# Side-chain mutations in a minibinder against an archaeal ACT domain-containing protein

The target is an ACT domain-containing protein from Archaea, and the chain shown may be only one domain of it.

Target sequence: MKVNVDLRLKDVPGQLVLALEPISANGGNIVGVVHHRDVVVGGHITVNVTFEIKSEKILERILETWKEREIDVARLGSIYETISIEYLLVGDISTGELNDIVKEIESMEDLESINIRYSVSHLSNGKAAFLIGKVRKRETSEKIEELLNMKAQERGFLVIRSLED

The site is mostly β-strand. It presents hydrophobic side chains (Leu88, Val90, Phe130, Leu158, Ile160), small polar ones (Ser119, Ser121) and charges (Glu86, Arg117, Arg161), with Ser124 and Leu163 in adjoining loops.

Starting minibinder: SEPPEGLKKFQLDTGGKTYFIEVDLDDETLIIRIFDKDGNQLSRVQVSSIGMSESDVIIEIRDAVIDVLNQ

The predicted pose of the binder on its target:
Amino acid sequence: MKVNVDLRLKDVPGQLVLALEPISANGGNIVGVVHHRDVVVGGHITVNVTFEIKSEKILERILETWKEREIDVARLGSIYETISIEYLLVGDISTGELNDIVKEIESMEDLESINIRYSVSHLSNGKAAFLIGKVRKRETSEKIEELLNMKAQERGFLVIRSLED
Amino acid sequence: SEPPEGLKKFQLDTGGKTYFIEVDLDDETLIIRIFDKDGNQLSRVQVSSIGMSESDVIIEIRDAVIDVLNQ
Repeated sequence: MKVNVDLRLKDVPGQLVLALEPISANGGNIVGVVHHRDVVVGGHITVNVTFEIKSEKILERILETWKEREIDVARLGSIYETISIEYLLVGDISTGELNDIVKEIESMEDLESINIRYSVSHLSNGKAAFLIGKVRKRETSEKIEELLNMKAQERGFLVIRSLED
Repeated sequence: SEPPEGLKKFQLDTGGKTYFIEVDLDDETLIIRIFDKDGNQLSRVQVSSIGMSESDVIIEIRDAVIDVLNQ
């Protein structure tokens, strides 16, 4: 998920490091840091930070650390939730059927990315596809799972879902 | 591209039965374990992962699943 915040920092050395450290310590990726050129008020400056983290639990820990360090969150901006989905499709699946599935998924709102890797063994004639995607809403992930299960029932392939989302 | 390292967990629901699949991959070894809904191990496959592509790993998982379903 992407997080955008305005932090009120004391205008003293090391305050920016104290503000950014909890993000990195929790495995966050800092995307941008922008100083607002607003008037310094009461010895404080405003810094806008954009970062990526894995979960809302991580955000809660970062916010708690900022509170403990007396770093004021003046604005909590847009929060983008990115949900990872992973499926292994097993069975006699043609490239045409995979293309139809991709077209239907691509038409969905709040799809961020989709990647499909089709694998064939000439020795066993085994066929499998590994579908990896990112969506911005749980509703979209549920629609994808429903679509895959419906196509599996119609075409006779197996849908194997990841448990670590 | 190279296959991802680490432990991944999957679930298959088919024919009114539930199966859990564990895939443990490092740079030397691929281990695939398949369990029923009660946690009984139905299958364990171990192969060298040296020189495996992601497609090779995917096919090994597929083969392990199909073998269990054909028991």

The binder's first strand pairs with the target backbone at Arg161 and Leu163, while its helix lies across Leu88, Val90 and the stretch from Arg117 to Ser121. The binder is 71 residues long, so every higher residue number belongs to the target.

All structures here are computed, and every verdict on binding comes from a predicted score rather than a measurement. Each mutant is made from, and compared with, the baseline, meaning the best design up to that point.

## I21T and R62Y

The I21T/R62Y mutant scores far below the starting design, and no reliable complex is predicted. Originally, the binder's Arg62 reaches from the helix to the target's Val90, Gly126 and Ala128, while Ile21 grazes Ile160. A rigid ring may fit poorly where a flexible arginine lies, but the polar threonine could equally be responsible.

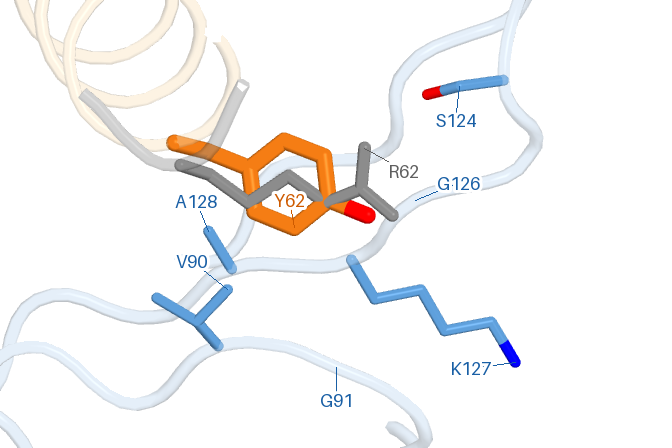
R62Y near the target's Val90, Gly126 and Ala128, with the old side chain in gray, the new one in orange and target residues in blue. Dashes in these pictures mark polar contacts in a single prediction; the discussion ignores those that don't recur across predictions.

## S55D

S55D scores above the baseline and replaces it. On the binder's helix, Ser55 hydrogen-bonds to the target's Ser119. Aspartate keeps that bond, rests against both Ser119 and Arg117, and forms a salt bridge with the arginine. The gain probably comes from a short carboxylate satisfying a hydroxyl and a positive charge at once.

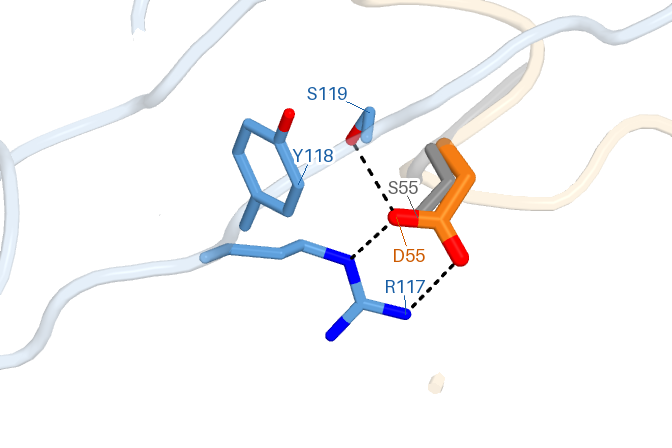
S55D beside the target's Arg117, Tyr118 and Ser119.

## Q11W and I59D

Combining Q11W with I59D gives a score far below the baseline and no dependable binding pose. The binder's Gln11 belongs to the strand pairing with Arg161, and Ile59 covers the target from Ser119 to Ser121. Tryptophan may crowd the paired strands, or aspartate may put a charge where a nonpolar cover is needed.

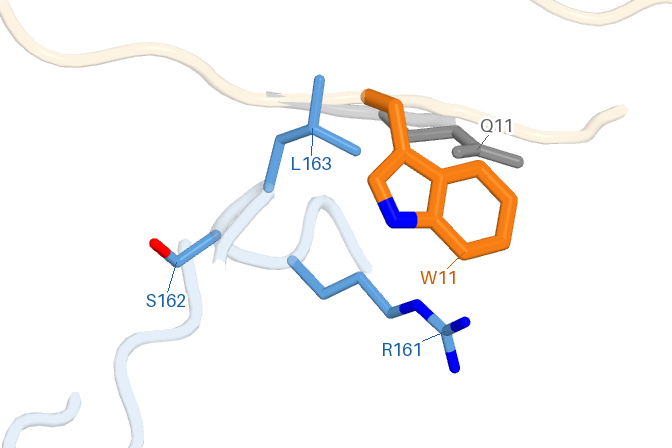
Q11W with the target's Arg161, Ser162 and Leu163.

## L12F and D63S

With L12F and D63S, the design scores below the baseline. On the first strand, Phe12 meets the same target residues as leucine, Leu158 and Ile160, while Ser63 gives up the aspartate's marginal touch on Ser124. New contacts appear elsewhere, including Thr14 with Leu158, so the contact pattern does not readily explain the decline.

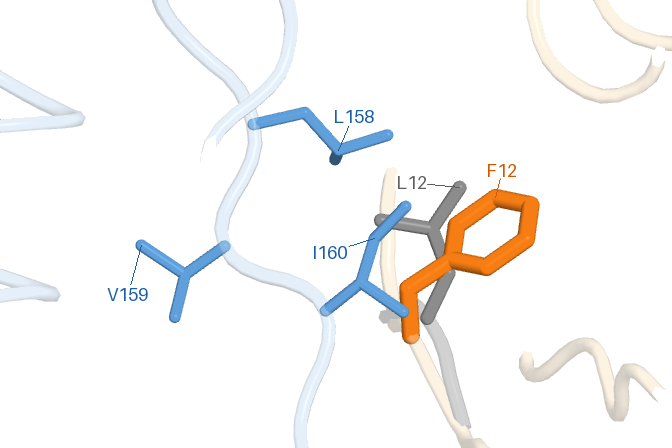
L12F against the target's Leu158, Val159 and Ile160.

## P4F and D55Y

The P4F/D55Y mutant scores far above the baseline, and both mutations are carried forward. In the binder's N-terminal loop, Pro4 has no stable partner, whereas Phe4 settles against the target's Phe130, joined by Pro3. Tyr55 gives up the salt bridge but lies along Arg117, Tyr118 and Ser119, with a backbone hydrogen bond to Ser119. Burying more surface under aromatic rings plausibly explains the gain, though neither mutation can be credited alone.

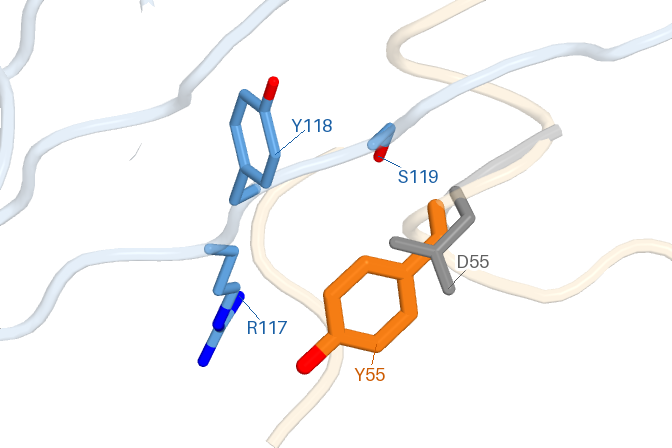
D55Y alongside the target's Arg117, Tyr118 and Ser119.

## F10N and D63H

F10N together with D63H scores far below the new baseline, leaving the complex uncertain. In the baseline, the binder's Phe10 spans Phe130, Ile160, Arg161 and Ser162, and Asp63 hydrogen-bonds to Ser124. A small polar amide is a poor substitute for a ring on this partly hydrophobic surface, which makes F10N a likely contributor.

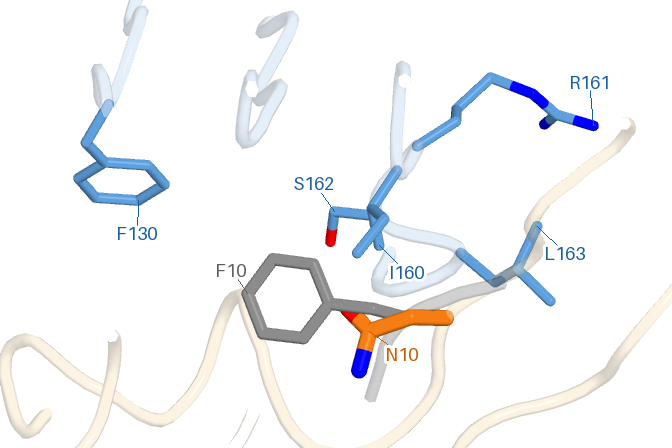
F10N among the target's Phe130, Ile160, Arg161 and Ser162.

## I59V

On its own, I59V scores far below the baseline. Ile59 covers the target's Ser119, Val120 and Ser121, but valine, one methylene smaller, only brushes Ser119. The binder's Tyr55 and Ile58 also lose interactions with Ser119, while Arg62 and Asp63 pick up Asn125. The full reach of isoleucine seems necessary to seat the helix on this strand.

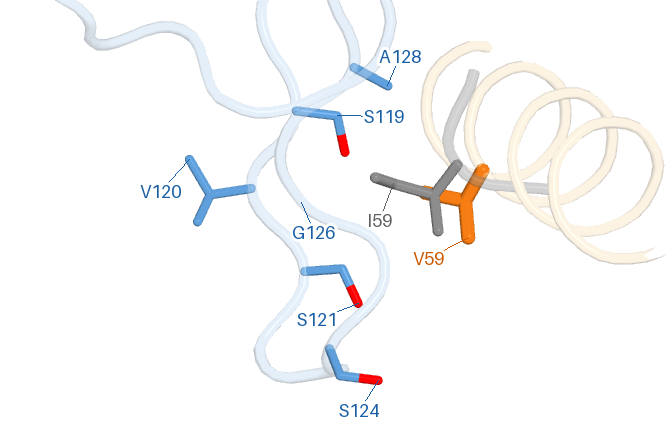
I59V facing the target's Ser119, Val120 and Ser121.

## K9R and F10M

The pair K9R and F10M scores far below the baseline. Arg9 preserves the lysine's backbone pairing and side-chain contact with the target's Leu163. Met10 retains Ile160 and Arg161 but not Phe130 or Ser162, and the binder's Lys8 loses its salt bridge to Glu86. Hydrophobicity alone may be insufficient at position 10, where a broad, flat ring appears to fit better.

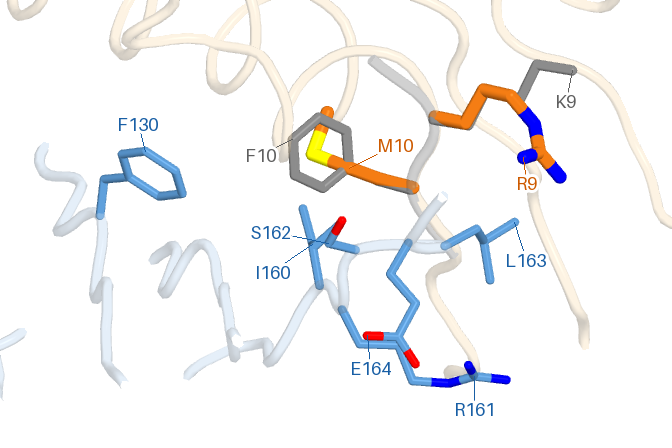
K9R and F10M near the target's Phe130, Ile160, Arg161 and Leu163.

## Q46E and D67N

Q46E with D67N scores above the baseline, and the mutant takes its place. Position 46, on the binder's fourth strand, and position 67, on its helix, make no lasting contact with the target before or after. The mutations relocate a negative charge, but the contacts offer no explanation for the improvement.

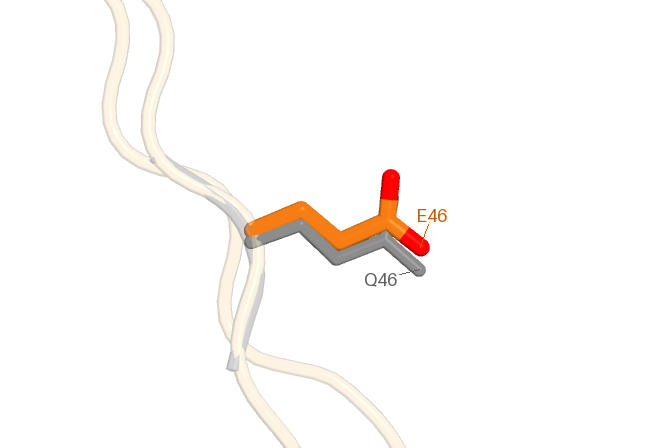
Q46E, with no target residue close enough to be drawn.

## D13M and E54F

The D13M/E54F mutant scores below the baseline. Met13 loses the aspartate's faint contact with the target's Arg161. On the helix, Phe54 trades the glutamate's salt bridge to Arg117 for packing against Arg117 and Phe130, while the binder's Pro3 loses Ile132. The ring may disturb its neighbours around Phe130, or the loss of acidic groups near both arginines may be costly.

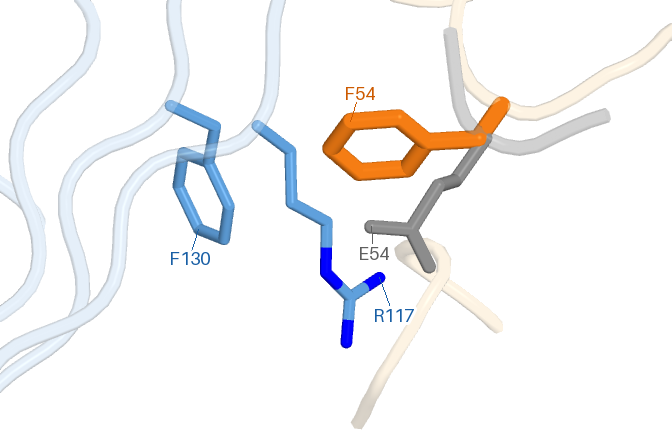
E54F with the target's Arg117 and Phe130.

## Q11E, E54I, Y55S and R62K

Together, Q11E, E54I, Y55S and R62K score far below the baseline. Glu11 gains a salt bridge to the target's Arg161, and Lys62 keeps the arginine's contacts while adding a hydrogen bond to Ser124. However, Ile54 cannot pair electrostatically with Arg117, and Ser55 offers only a hydrogen bond to Ser119. Leaving Arg117 with neither an acid nor a ring at these positions may outweigh the new polar bonds.

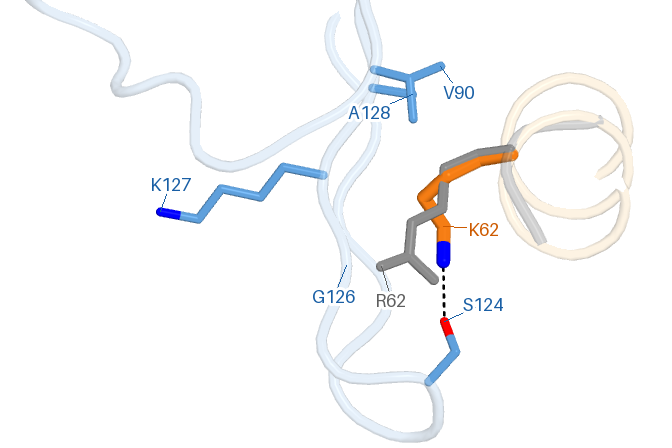
R62K beside the target's Val90, Ser124, Gly126 and Ala128.

## F4H, I21V, I58M and L69Y

A mutant carrying F4H, I21V, I58M and L69Y scores far below the baseline, with no trustworthy placement on the target. In the baseline, Phe4 meets Phe130, Ile21 meets Ile160, Ile58 sits against Ser119, Ala128 and Phe130, and Leu69 skims Leu158. Each mutation alters the shape or polarity of a hydrophobic side chain, so the cause cannot be localized.

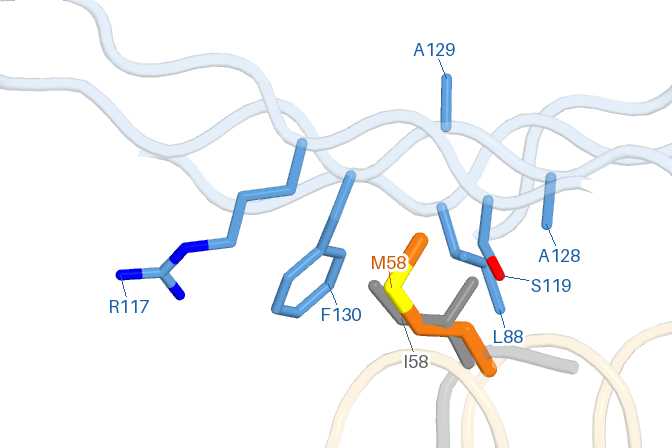
I58M amid the target's Leu88, Ser119, Ala128 and Phe130.

## I58V

The single mutant I58V scores far below the baseline. Valine keeps the target's Ala128 and touches Leu88, but no longer reaches Ser119 or Phe130. Nearby on the helix, Tyr55 loses its contact with Arg117 and its backbone hydrogen bond to Ser119. As at position 59, a slightly smaller side chain appears to change how the helix sits.

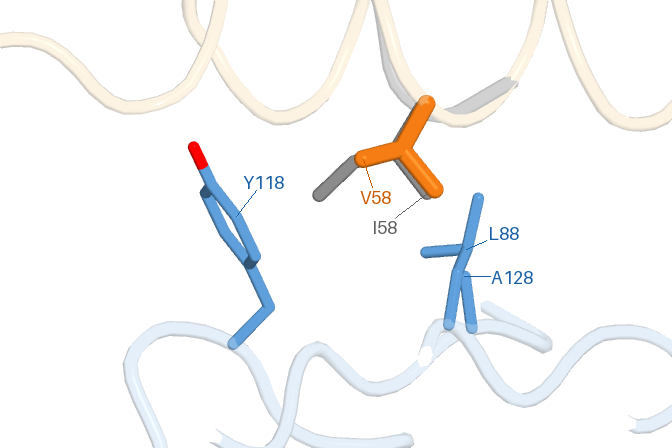
I58V near the target's Leu88, Tyr118 and Ala128, with the old binder overlaid on the new pose.

## K8R, K9N, Q11L and I58L

Introducing K8R, K9N, Q11L and I58L leaves the score far below the baseline. The strand pairing survives, and Arg8 adds a salt bridge to the target's Glu164 and a hydrogen bond to Ser162. Leu11 loses the glutamine's side-chain contacts with Arg161, and Leu58 leaves Ser119 for Leu88 and Ala129. The loss of Ser119 echoes I58V and suggests that isoleucine's shape matters as well as its size, although the other mutations may contribute.

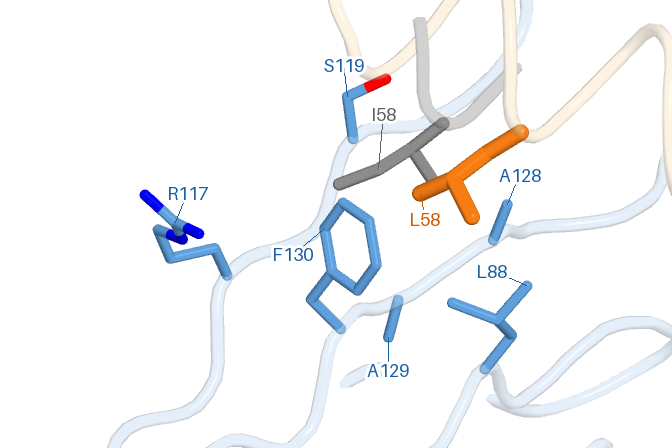
I58L with the target's Leu88, Ser119, Ala128 and Phe130.

## E2N, Q11A, E54V and Y55D

The combination of E2N, Q11A, E54V and Y55D scores above the baseline and is carried forward. Position 2 stays clear of the target. Ala11 loses a side-chain hydrogen bond but keeps the backbone pairing with Arg161 and still touches Arg161 and Leu163. Val54 rests against Arg117, while Asp55 takes over the salt bridge and hydrogen-bonds to Ser119.

A single acid may therefore suffice for Arg117, though the source of the gain is not isolated. The binder's Phe10 also loses Phe130 here, so that particular contact seems dispensable.

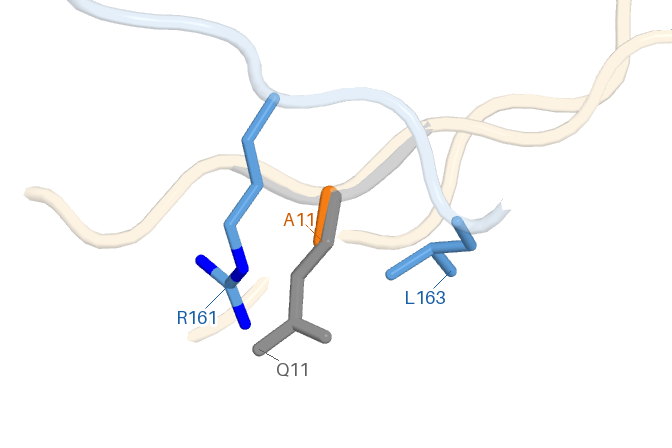
Q11A next to the target's Arg161 and Leu163.

## K8H, F10H, A11S and I21W

With K8H, F10H, A11S and I21W, the score falls far below the baseline and no convincing complex emerges. The baseline's Lys8 only grazes Glu86 and Glu164, and Ala11 pairs with Arg161, while Phe10 and Ile21 both rest against Ile160. A polar histidine and a bulky tryptophan may together spoil the hydrophobic packing around that target residue.

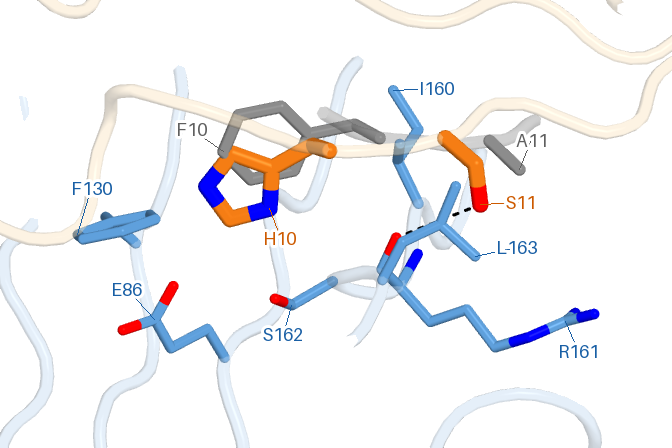
F10H and A11S near the target's Ile160, Arg161, Ser162 and Leu163.

## K8M and L12S

K8M paired with L12S scores far below the baseline. Neither new residue holds a contact with the target, and the binder's Asp13 loses a salt bridge to Arg161. Lys8 is only marginally engaged to begin with, whereas Leu12 covers Leu158 and Ile160. Uncovering these hydrophobic side chains with a small polar serine is the likelier cause.

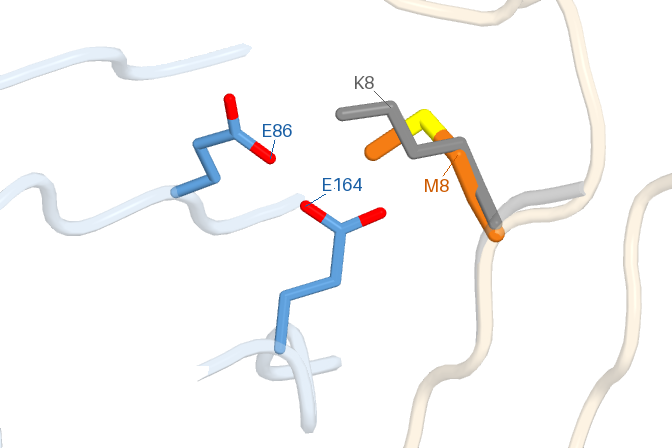
K8M beside the target's Glu86 and Glu164.

## K9F and I21L

The K9F/I21L mutant scores below the baseline. Phe9 maintains the backbone pairing and packing with the target's Leu163, and Leu21, on the binder's second strand, still meets Ile160. Unchanged partners leave the decline unexplained, although leucine is generally less suited to β-strands than isoleucine.

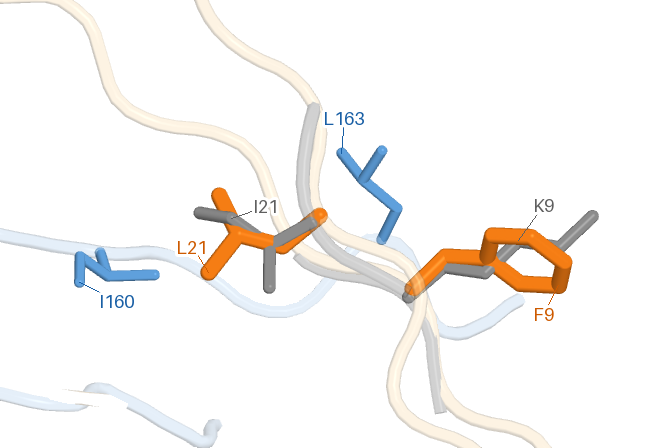
K9F and I21L with the target's Ile160 and Leu163.

## L12I

L12I alone scores below the baseline. Isoleucine retains the target's Ile160 but loses Leu158, and new contacts from Phe4 and Phe10 to Leu88 do not compensate. Leucine branches farther from the backbone, which probably lets it bridge both residues. Phenylalanine also reaches both in a lower-scoring mutant, so the precise fit may matter as well as reach.

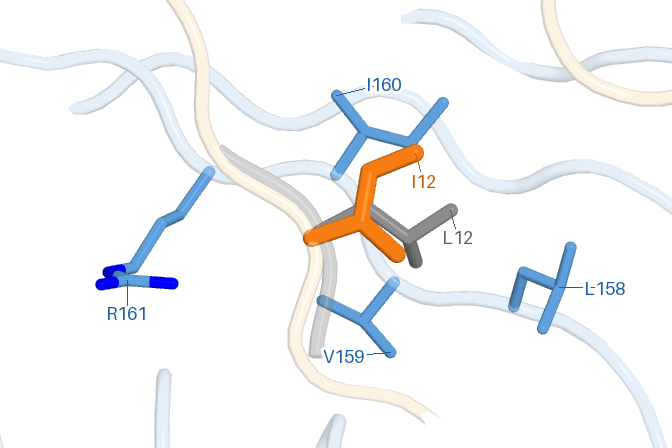
L12I facing the target's Leu158 and Ile160.

## What the target asks of a binder

The best design overall carries E2N, P4F, Q11A, Q46E, E54V, S55D and D67N. It scores far above the start, and its interface is predicted with confidence.

Final sequence: SNPFEGLKKFALDTGGKTYFIEVDLDDETLIIRIFDKDGNQLSRVEVSSIGMSVDDVIIEIRDAVINVLNQ

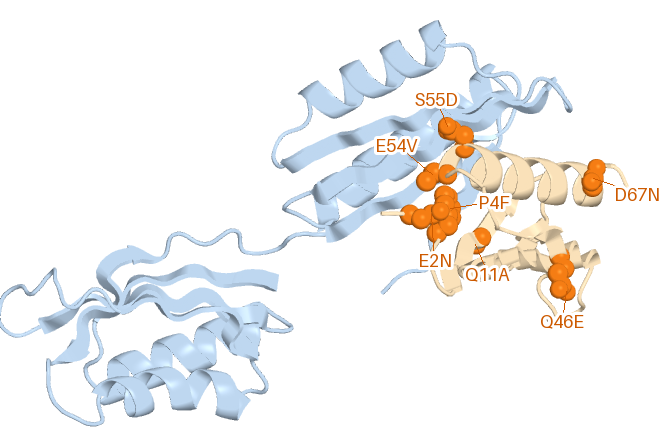
The final complex, with the target in pale blue, the binder in pale orange and side chains that differ from the start as orange spheres.

The predictions favor a binder strand whose positions 9 and 11 pair with the backbone of the target's Leu163 and Arg161. Alanine is enough at position 11, while Phe10 and Leu12, supported by Ile21, cover Ile160 and Leu158. An aromatic residue at loop position 4, against Phe130, accompanies a large gain, although it is never tested alone.

On the helix, the predictions favor isoleucine at both 58 and 59, reaching Ser119 and its neighbours. Arg117 appears best served by a nearby acid, and Asp55 supplies one while also bonding to Ser119. Ile61, Arg62, Val65 and Ile66 complete the modelled cover over Leu88, Val90 and Ile160.

The clearest changes to avoid are shortening Ile58 or Ile59 and moving the branch of Leu12, since each lowers predicted binding on its own. Combined mutants also argue against replacing Phe10 or making position 12 polar, and extra salt bridges at the edge of the site do not rescue the designs that gain them.